# A minibinder at the surface of cytidine deaminase

## The starting design

The target was cytidine deaminase, an enzyme that converts cytidine to uridine.

Target sequence: MHPEDWQALHDRLLPEAIAAAASAWCPHSEFPVGAALLTADDRVIRGCNVENVSFGLTNCAERSALFSAISQGLAAGSFKGMLVYAPKVPVISPCGACRQVMLELMALDCPVICVGHDPAATRHWTVGKLLPGAFCEF

Starting binder, 88 residues: GPEELLENFSEEDLVEIANIILDEKEEAEIVTDETHEQIFQALKDRFPQFASYDKALAYLDAIVEKSELFSYDQLMAMSMQKKWLENQ

Modelled complex:
């Protein structure tokens, strides 16, 4: 993917992910995260983290966006990109559970941008690169 | 600054700190004040720098700034611990 393509995706999705993070329900951590998922027809579906006192029931922003997209009838593997934003750290990476859900619902070459409060720390991933060893073991 | 606070920790130490917090929260059926207190004591026992609630908070504030070392789960688990410490 060309640098201009990454920047265009970033600029398209970041405002949506910022807005999504503002909706986070994170009373236990005060650690908001927002995600913006770009659909095949160029819409953006937002997700935010929703916490639970039972830690394993906490739902990450990425899964919120992906589950919403599927519930709205969008096809697995059809998404053109995702951006994940966490304002309180220099950069964020998806957790193992979110990477596993991405492998099921997104194309391996689908871009994933991880953003925090430090633009220099921004990371560019594809779904396949987030779990390269795990992909081979499916 | 935060970097100076962490000068005596290796990256391996920082990951171990994050994993102590994450593992205890994942093993609890429900995260409670007792869970947070057990985590504080476990950190204090393993790393003498975590000698008080105020010190533990200061170190965790600095640690989360090295966010590239951690997964979302680790960052959120540490952030829950930080919020609990702030309220003590």
């Amino acid at each position: 993917m060309h640098p201009e393509d990454w920047q265009a995706l970033h600029d398209r999705l970041l405002p949506e992910a910022i807005a999504a993070a503002a909706s986070a329900w994170c009373p236990h951590s005060e650690f908001p995260v927002g995600a913006a998922l770009l659909t095949a027809d160029d819409r953006v579906i937002r997700g935010c983290n929703v916490e639970n006192v039972s830690f394993g029931l906490t739902n990450c922003a990425e899964r919120s966006a992906l589950f919403s997209a599927i519930s709205q009838g969008l096809a697995a593997g059809s998404f053109k990109g995702m951006l994940v934003y966490a304002p309180k750290v220099p950069v964020i990476s998806p957790c193992g559970a979110c990477r596993q859900v991405m492998l099921e619902l997104m194309a391996l070459d689908c871009p994933v941008i991880c953003v925090g409060h430090d633009p220099a720390a921004t990371r560019h991933w594809t779904v396949g690169k987030l779990l390269p060893g795990a992909f081979c073991e499916f | 600054g935060p970097e100076e606070l962490l000068e005596n920790f290796s990256e391996e130490d920082l990951v171990e700190i994050a994993n102590i917090i994450l593992d205890e929260k994942e093993e609890a059926e429900i995260v409670t004040d007792e869970t947070h207190e057990q985590i504080f004591q476990a950190l204090k026992d393993r790393f003498p720098q975590f000698a008080s609630y105020d010190k533990a908070l200061a170190y965790l504030d600095a640690i989360v700034e090295k966010s590239e070392l951690f997964s979302y789960d680790q960052l959120m688990a540490m952030s829950m611990q930080k919020k609990w410490l702030e309220n003590q």

Every structure and binding verdict here came from computation, not experiment.

Binder helices 2 and 5 met around target Phe55, and the loop after helix 2 made backbone hydrogen bonds with target Val53 and Ser54. On helix 5, Tyr72 nestled among target Phe31, Val33, Cys60, Ile92 and Cys95, while Lys83 formed a salt bridge with target Glu30.

All mutations were in the binder. Each variant was built on and compared with the reference, the best design up to that point.

## The Phe55 face and the rim around His28

Lys25Met + Glu29Pro changed a helix 2 residue lying against target Phe55 and a loop residue whose backbone bonded to target Ser54. Predicted binding was stronger than in the starting design, and this variant became the reference. Both contacts survived, and binder Ile30 now also touched Ser54. Methionine plausibly gave the aromatic ring an uncharged partner while proline stiffened the loop, though their contributions were not separated.

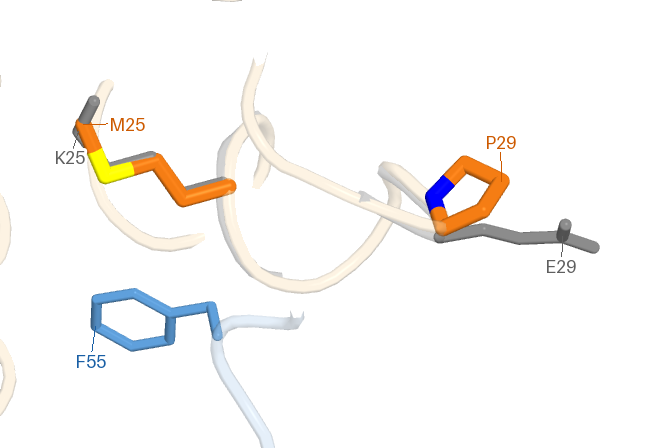
Lys25Met + Glu29Pro near target Phe55, with old side chains gray, new ones orange and target residues blue. These views use one predicted model apiece and draw its polar contacts as dashes; only those that persist from model to model count as bonds in the text.

Met25Leu + Val64Phe + Met80His altered a contact with target Phe55, a helix 4 residue grazing target Val89 and Pro90, and a helix 5 residue against target His28, Ser29 and Phe55. The variant lost predicted affinity. Leu25 and His80 kept the same partners and Phe64 reached target Phe31 and Val89, but Ile30 left target Ser54. The flexible methionines may have fitted better than their replacements.

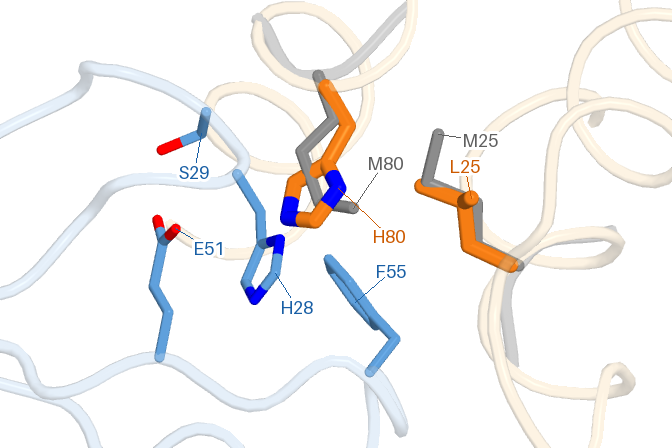
Met80His and Met25Leu with target His28, Ser29, Glu51 and Phe55.

Ser71Tyr + Met76His replaced a loop serine skirting target Ser93, Pro94 and Cys95, and a helix 5 methionine against target Glu51, Phe55 and Thr58. This was likely a far poorer binder than the reference. No reliable pose emerged, so contacts could not explain the result; either new ring might have crowded the interface.

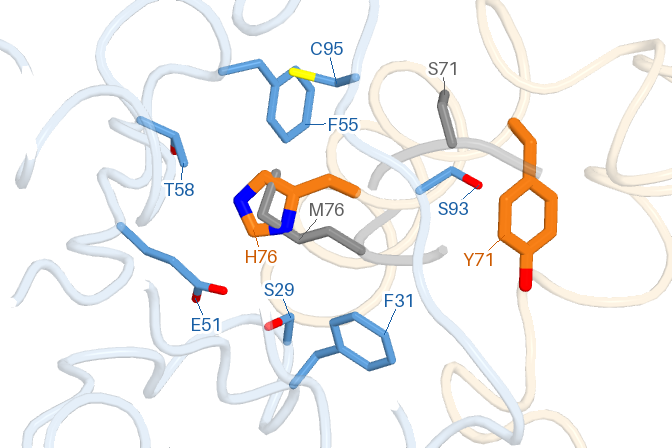
Met76His and Ser71Tyr with target Glu51, Phe55, Thr58, Ser93 and Cys95.

Ile30Leu + Glu65Leu + Lys83His changed the loop contact with target Val53 and Ser54, a helix 4 residue at the interface's edge, and the lysine bonded to target Glu30 and the Pro27 backbone. The modelled complex was about as tight as before, and the reference stayed. Leu30 kept its partners and Leu65 remained peripheral. His83 lost the salt bridge but retained the Pro27 bond and lay along target His28, Ser29 and Glu30, suggesting that this charge pair was replaceable.

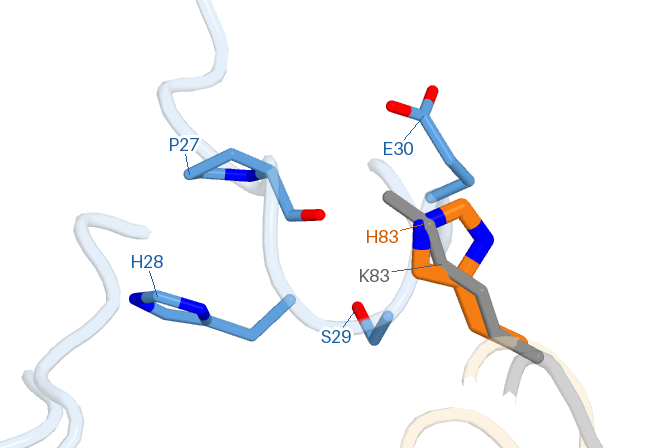
Lys83His beside target Pro27, His28, Ser29 and Glu30.

Ile30Arg + Ala77Pro revisited the residue against target Val53 and Ser54 and changed a helix 5 alanine touching target Phe55. With this pair, expected affinity fell sharply. There was no dependable pose to inspect. Proline could have distorted the helix, or arginine could have been ill suited beside a valine.

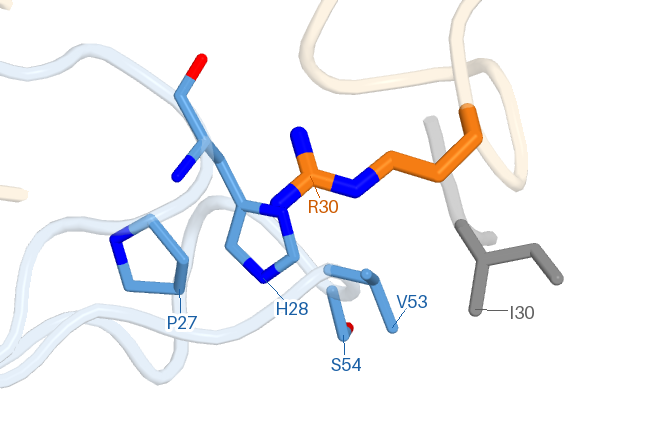
Ile30Arg, laid onto the earlier design's pose, near target His28, Val53 and Ser54.

## Glu51, Thr58 and the flanking loops

Glu26Leu + Met76Arg replaced a helix 2 glutamate against target Phe55 and the methionine against target Glu51, Phe55 and Thr58. Together, they appeared to favor binding in the prediction, and the variant became the reference. Leu26 gave Phe55 a nonpolar neighbor. Arg76 kept methionine's partners, adding a salt bridge with Glu51 and hydrogen bonds to Thr58 and the Phe55 backbone. Its long stem and polar tip seemed suited to this mixed surface, although leucine may have supplied some or all of the gain.

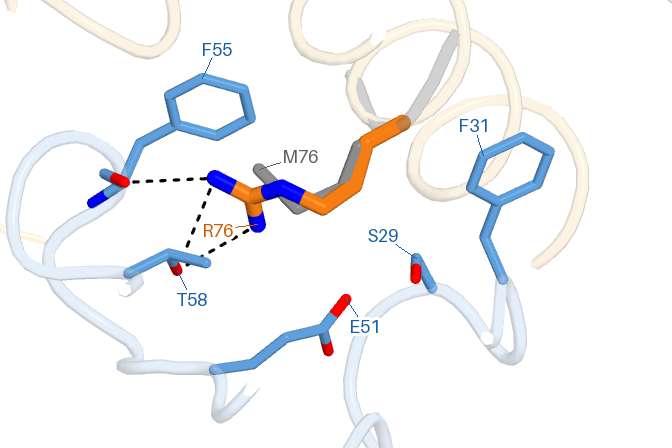
Met76Arg among target Glu51, Phe55 and Thr58.

Leu22Tyr + Ser67Phe + Met80Asn changed a helix 2 contact with target Phe55, a loop serine touching target Val89 and bonded to the Val91 backbone, and the methionine against target His28, Ser29 and Phe55. Predicted binding was far weaker than in the reference. No pose could be trusted, leaving crowding by the new rings and the loss of methionine's nonpolar surface as conjectures.

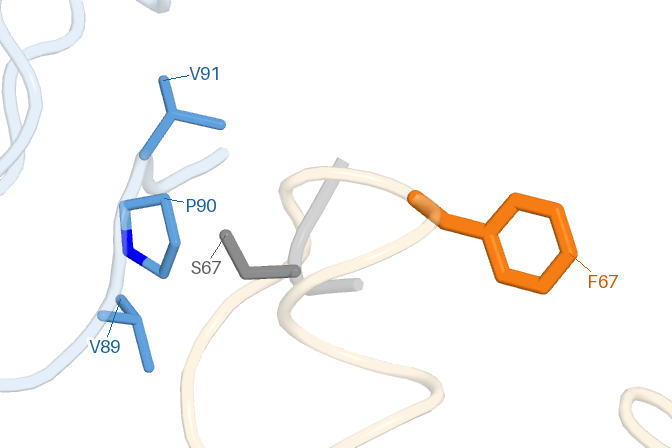
Ser67Phe, laid onto the earlier design's pose, near target Val89, Pro90 and Val91.

Arg76His + Ser79Gly replaced the arginine bonded to target Glu51, Phe55 and Thr58, and a helix 5 serine against target Ser29 and Phe31. The variant lost much of its predicted affinity. His76 still touched arginine's partners but hydrogen-bonded only to Glu51, while Gly79 scarcely met the target. Glycine probably left a gap and may also have loosened the helix.

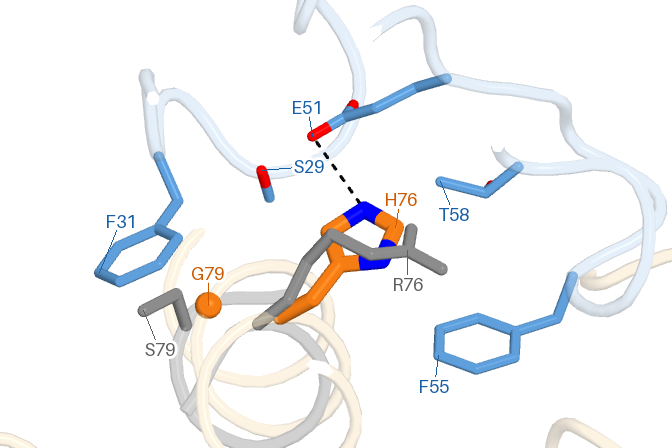
Arg76His + Ser79Gly with target Ser29, Phe31, Glu51, Phe55 and Thr58.

Leu26Arg + Glu68Ile + Phe70Met changed the leucine on target Phe55 and two loop residues, Glu68 brushing target Val91 and Arg123, and Phe70 brushing target Ser93. The prediction was for a much poorer binder. With no credible pose, the cause stayed open: a positive charge now occupied the Phe55 face, but the loop residues might also have supported the binder's own fold.

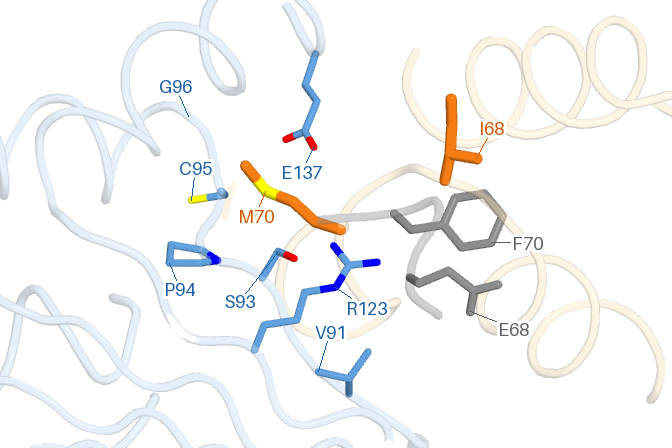
Phe70Met and Glu68Ile, laid onto the earlier design's pose, near target Val91, Ser93 and Arg123.

Pro29Asp + Glu65Phe replaced the proline whose backbone bonded to target Ser54 and a glutamate just within reach of target Pro90 and His117. The modelled complex was far weaker. The binder shifted, neither new residue held a steady contact, Ile30 left target Ser54, and Arg76 no longer rested on target Glu51. A looser loop was possible, but the starting design had held its pose with glutamate at 29, so losing proline seemed an incomplete explanation.

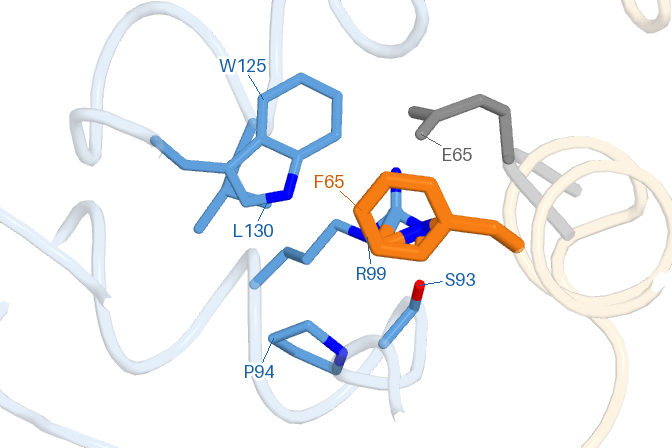
Glu65Phe, with the old binder laid onto the new pose, near target Ser93, Pro94, Arg99 and Trp125.

## Around Phe31, Val89 and Val53

Ser67Lys + Leu75Phe + Arg76Gln changed the serine bonded to the target Val91 backbone, a helix 5 leucine on target Phe31 and Val89, and the arginine paired with target Glu51. Expected affinity dropped steeply. Lys67 touched only target Pro90, and Gln76 kept the Thr58 hydrogen bond but lost Glu51 and the Phe55 backbone bond. Phe75 additionally reached target Ile92 and binder Glu68 paired with target Arg123, apparently without making up for those losses.

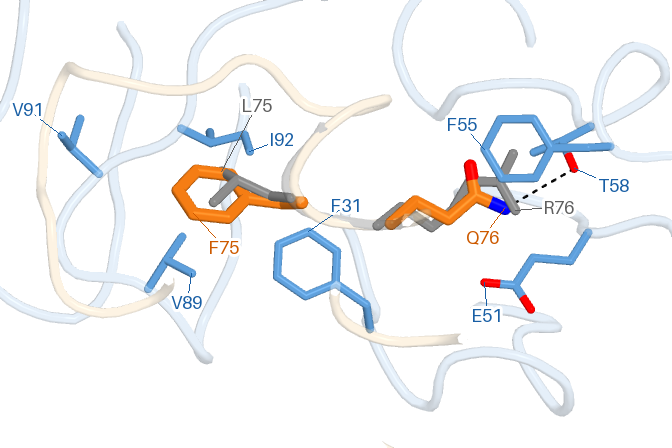
Arg76Gln and Leu75Phe with target Phe31, Glu51, Phe55, Thr58, Val89 and Ile92.

Ser67Val + Tyr72Asp replaced the same serine and the tyrosine in the target pocket by Phe31, Val33 and Ile92, which in this reference also hydrogen-bonded to target Asn49. The pair appeared to disfavor binding strongly in the model. Val67 made no steady contact. Asp72 kept the backbone bond with target Ser93 but, of the pocket, touched only Ile92, and it sat near the like charge of target Glu62. Arg76 also lost its salt bridge and Phe55 backbone bond. An emptied pocket and charge repulsion probably contributed.

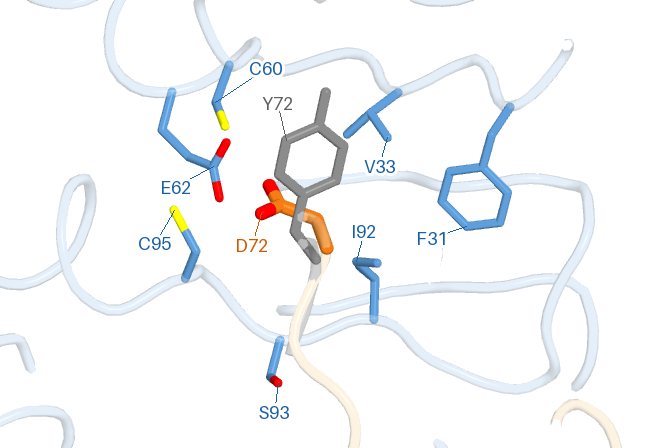
Tyr72Asp among target Phe31, Val33, Cys60, Glu62, Ile92 and Cys95.

Val31Ile + Leu75Ile + Arg76Asn changed the loop residue paired backbone to backbone with target Val53, the leucine on target Phe31 and Val89, and the arginine bonded to target Glu51, Phe55 and Thr58. Predicted binding was about as strong as in the reference, which was retained. Ile31 kept the pairing and reached Phe55, Ile75 touched only Phe31, and Asn76 traded all of arginine's contacts for a hydrogen bond to target Ser29. Binder Met80 gained contact with Glu51. Arginine's network thus seemed dispensable here, perhaps offset by the new contacts.

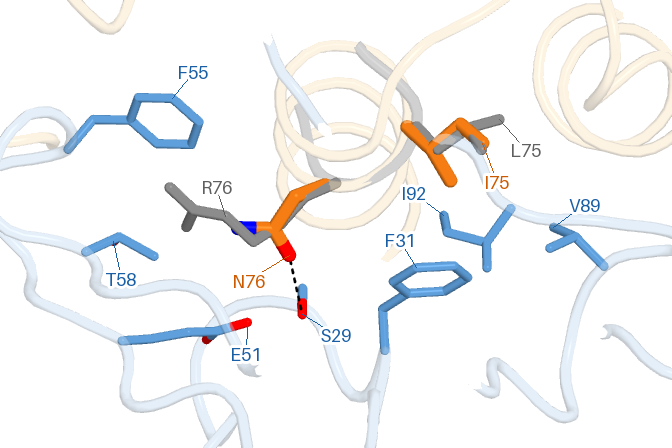
Arg76Asn and Leu75Ile with target Ser29, Phe31, Glu51, Phe55 and Val89.

Val31Tyr + Glu65His altered the backbone partner of target Val53 and the glutamate near target Pro90 and His117. The variant suffered a large loss of predicted affinity. Tyr31 kept the pairing and spread over target His28, Val53 and Phe55, His65 stayed marginal, and Arg76 lost its salt bridge. These contacts did not explain the size of the drop, though tyrosine may have been too bulky where isoleucine had fitted.

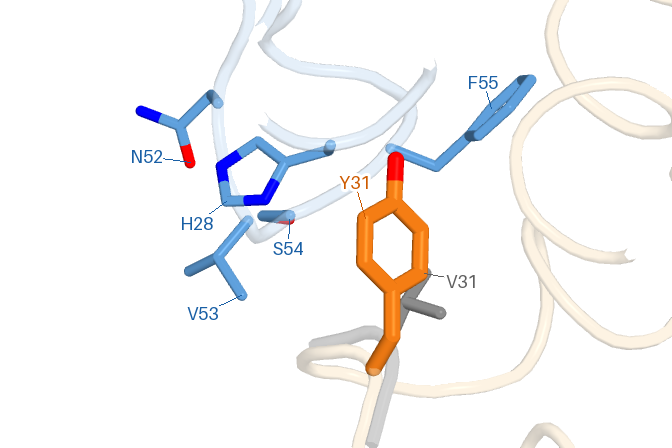
Val31Tyr beside target His28, Val53 and Phe55.

Leu75Tyr + Arg76Phe replaced the leucine on target Phe31 and Val89 and the arginine bonded to target Glu51, Phe55 and Thr58. This was likely a far poorer binder than the reference. Tyr75 also reached target Ile92, Phe76 touched Phe55 and Thr58 without polar bonds, and binder Ser67 lost hold of target Val89 and Val91. As with Phe75 earlier, a ring at 75 coincided with loss of the Val91 bond, hinting at crowding of the neighboring loop.

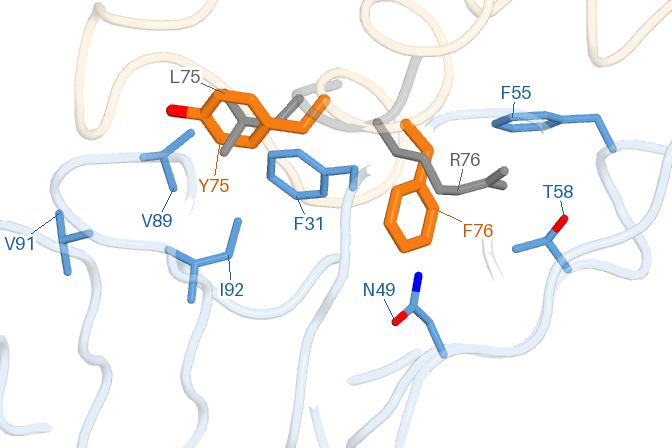
Arg76Phe and Leu75Tyr with target Phe31, Phe55, Thr58, Val89, Val91 and Ile92.

Ile30Leu + Tyr72Met changed the contact with target Val53 and Ser54 and the pocket tyrosine bonded to target Asn49. The modelled complex was weaker. Leu30 kept its partners. Met72 retained target Phe31, Val33, Ile92 and the Ser93 backbone bond, but lost Cys60, Cys95 and Asn49. Since Leu30 had appeared in a neutral variant, incomplete filling of the pocket was the likelier cause.

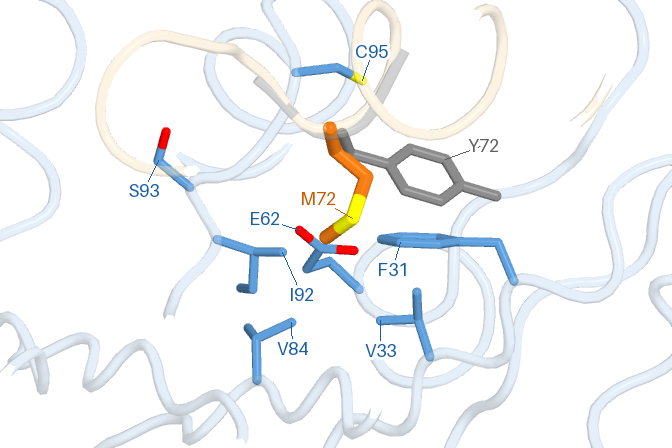
Tyr72Met among target Phe31, Val33, Ile92, Ser93 and Cys95.

Leu22Met + Glu27Arg + Ser79Phe changed a contact with target Phe55, a helix 2 residue with no steady target partner, and the serine against target Ser29 and Phe31. Expected affinity rose, and the variant became the reference. Met22 stayed on Phe55, Arg27 remained out of contact, and Phe79 extended serine's reach to target Lys88 and Val89. Binder Asp73 gained Phe55, while Arg76 lost its salt bridge. Broader nonpolar coverage by Phe79 was a plausible reason, though it was never tested alone.

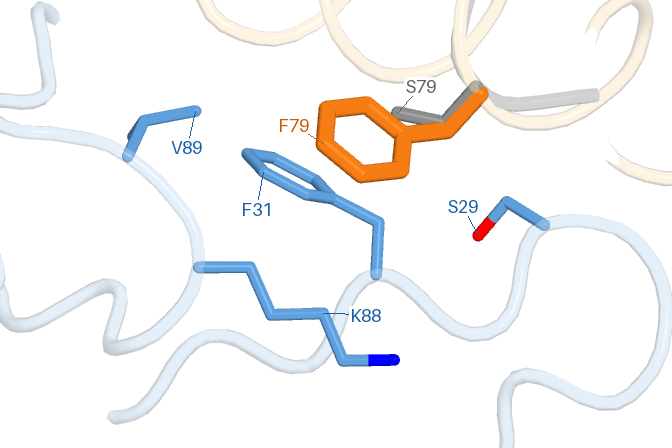
Ser79Phe against target Ser29, Phe31, Lys88 and Val89.

## The resulting complex

That variant was the best overall, carrying Leu22Met + Lys25Met + Glu26Leu + Glu27Arg + Glu29Pro + Met76Arg + Ser79Phe. It was predicted to bind far better than the starting design, with a confidently modelled interface.

Final binder: GPEELLENFSEEDLVEIANIIMDEMLRAPIVTDETHEQIFQALKDRFPQFASYDKALAYLDAIVEKSELFSYDQLRAMFMQKKWLENQ

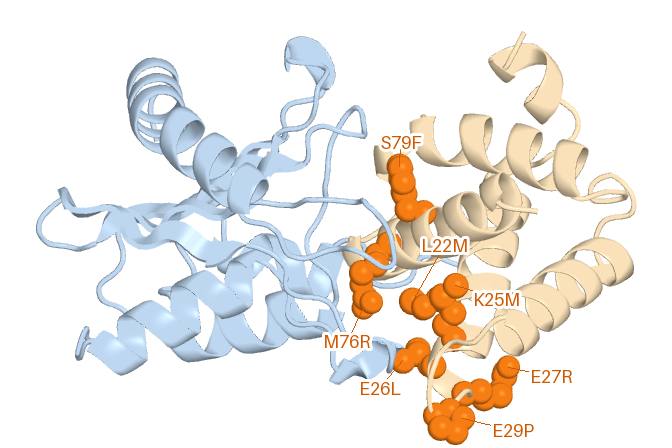
The whole final complex, with the target pale blue, the binder pale orange and side chains that differ from the start as orange spheres.

## What the target wants

Because mutations came in groups, preferences at single positions remained inferences. The predictions favored surrounding target Phe55 with nonpolar, non-aromatic side chains at binder positions 22, 25, 26, 77 and 80. They favored backbone bonds from binder loop 29–31 to target Val53 and Ser54, with proline at 29 and modest aliphatic residues at 30 and 31.

In the pocket by target Phe31 and Ile92, the predictions favored binder Tyr72, whose ring filled the space and whose hydroxyl could bond to target Asn49. Nearby, they favored an aliphatic residue at 75, phenylalanine at 79, and serine at 67 for the target Val91 backbone. Arginine at 76 suited target Thr58 and the Phe55 backbone, although asparagine was tolerated in one combination. Neither the salt bridge to target Glu51 nor that to target Glu30 appeared essential.

The predictions argued against an acid at binder position 72, rings at 31, 75 or 76, replacing Ser67 or Met80, arginine at 26 or 30, and proline or glycine within helix 5.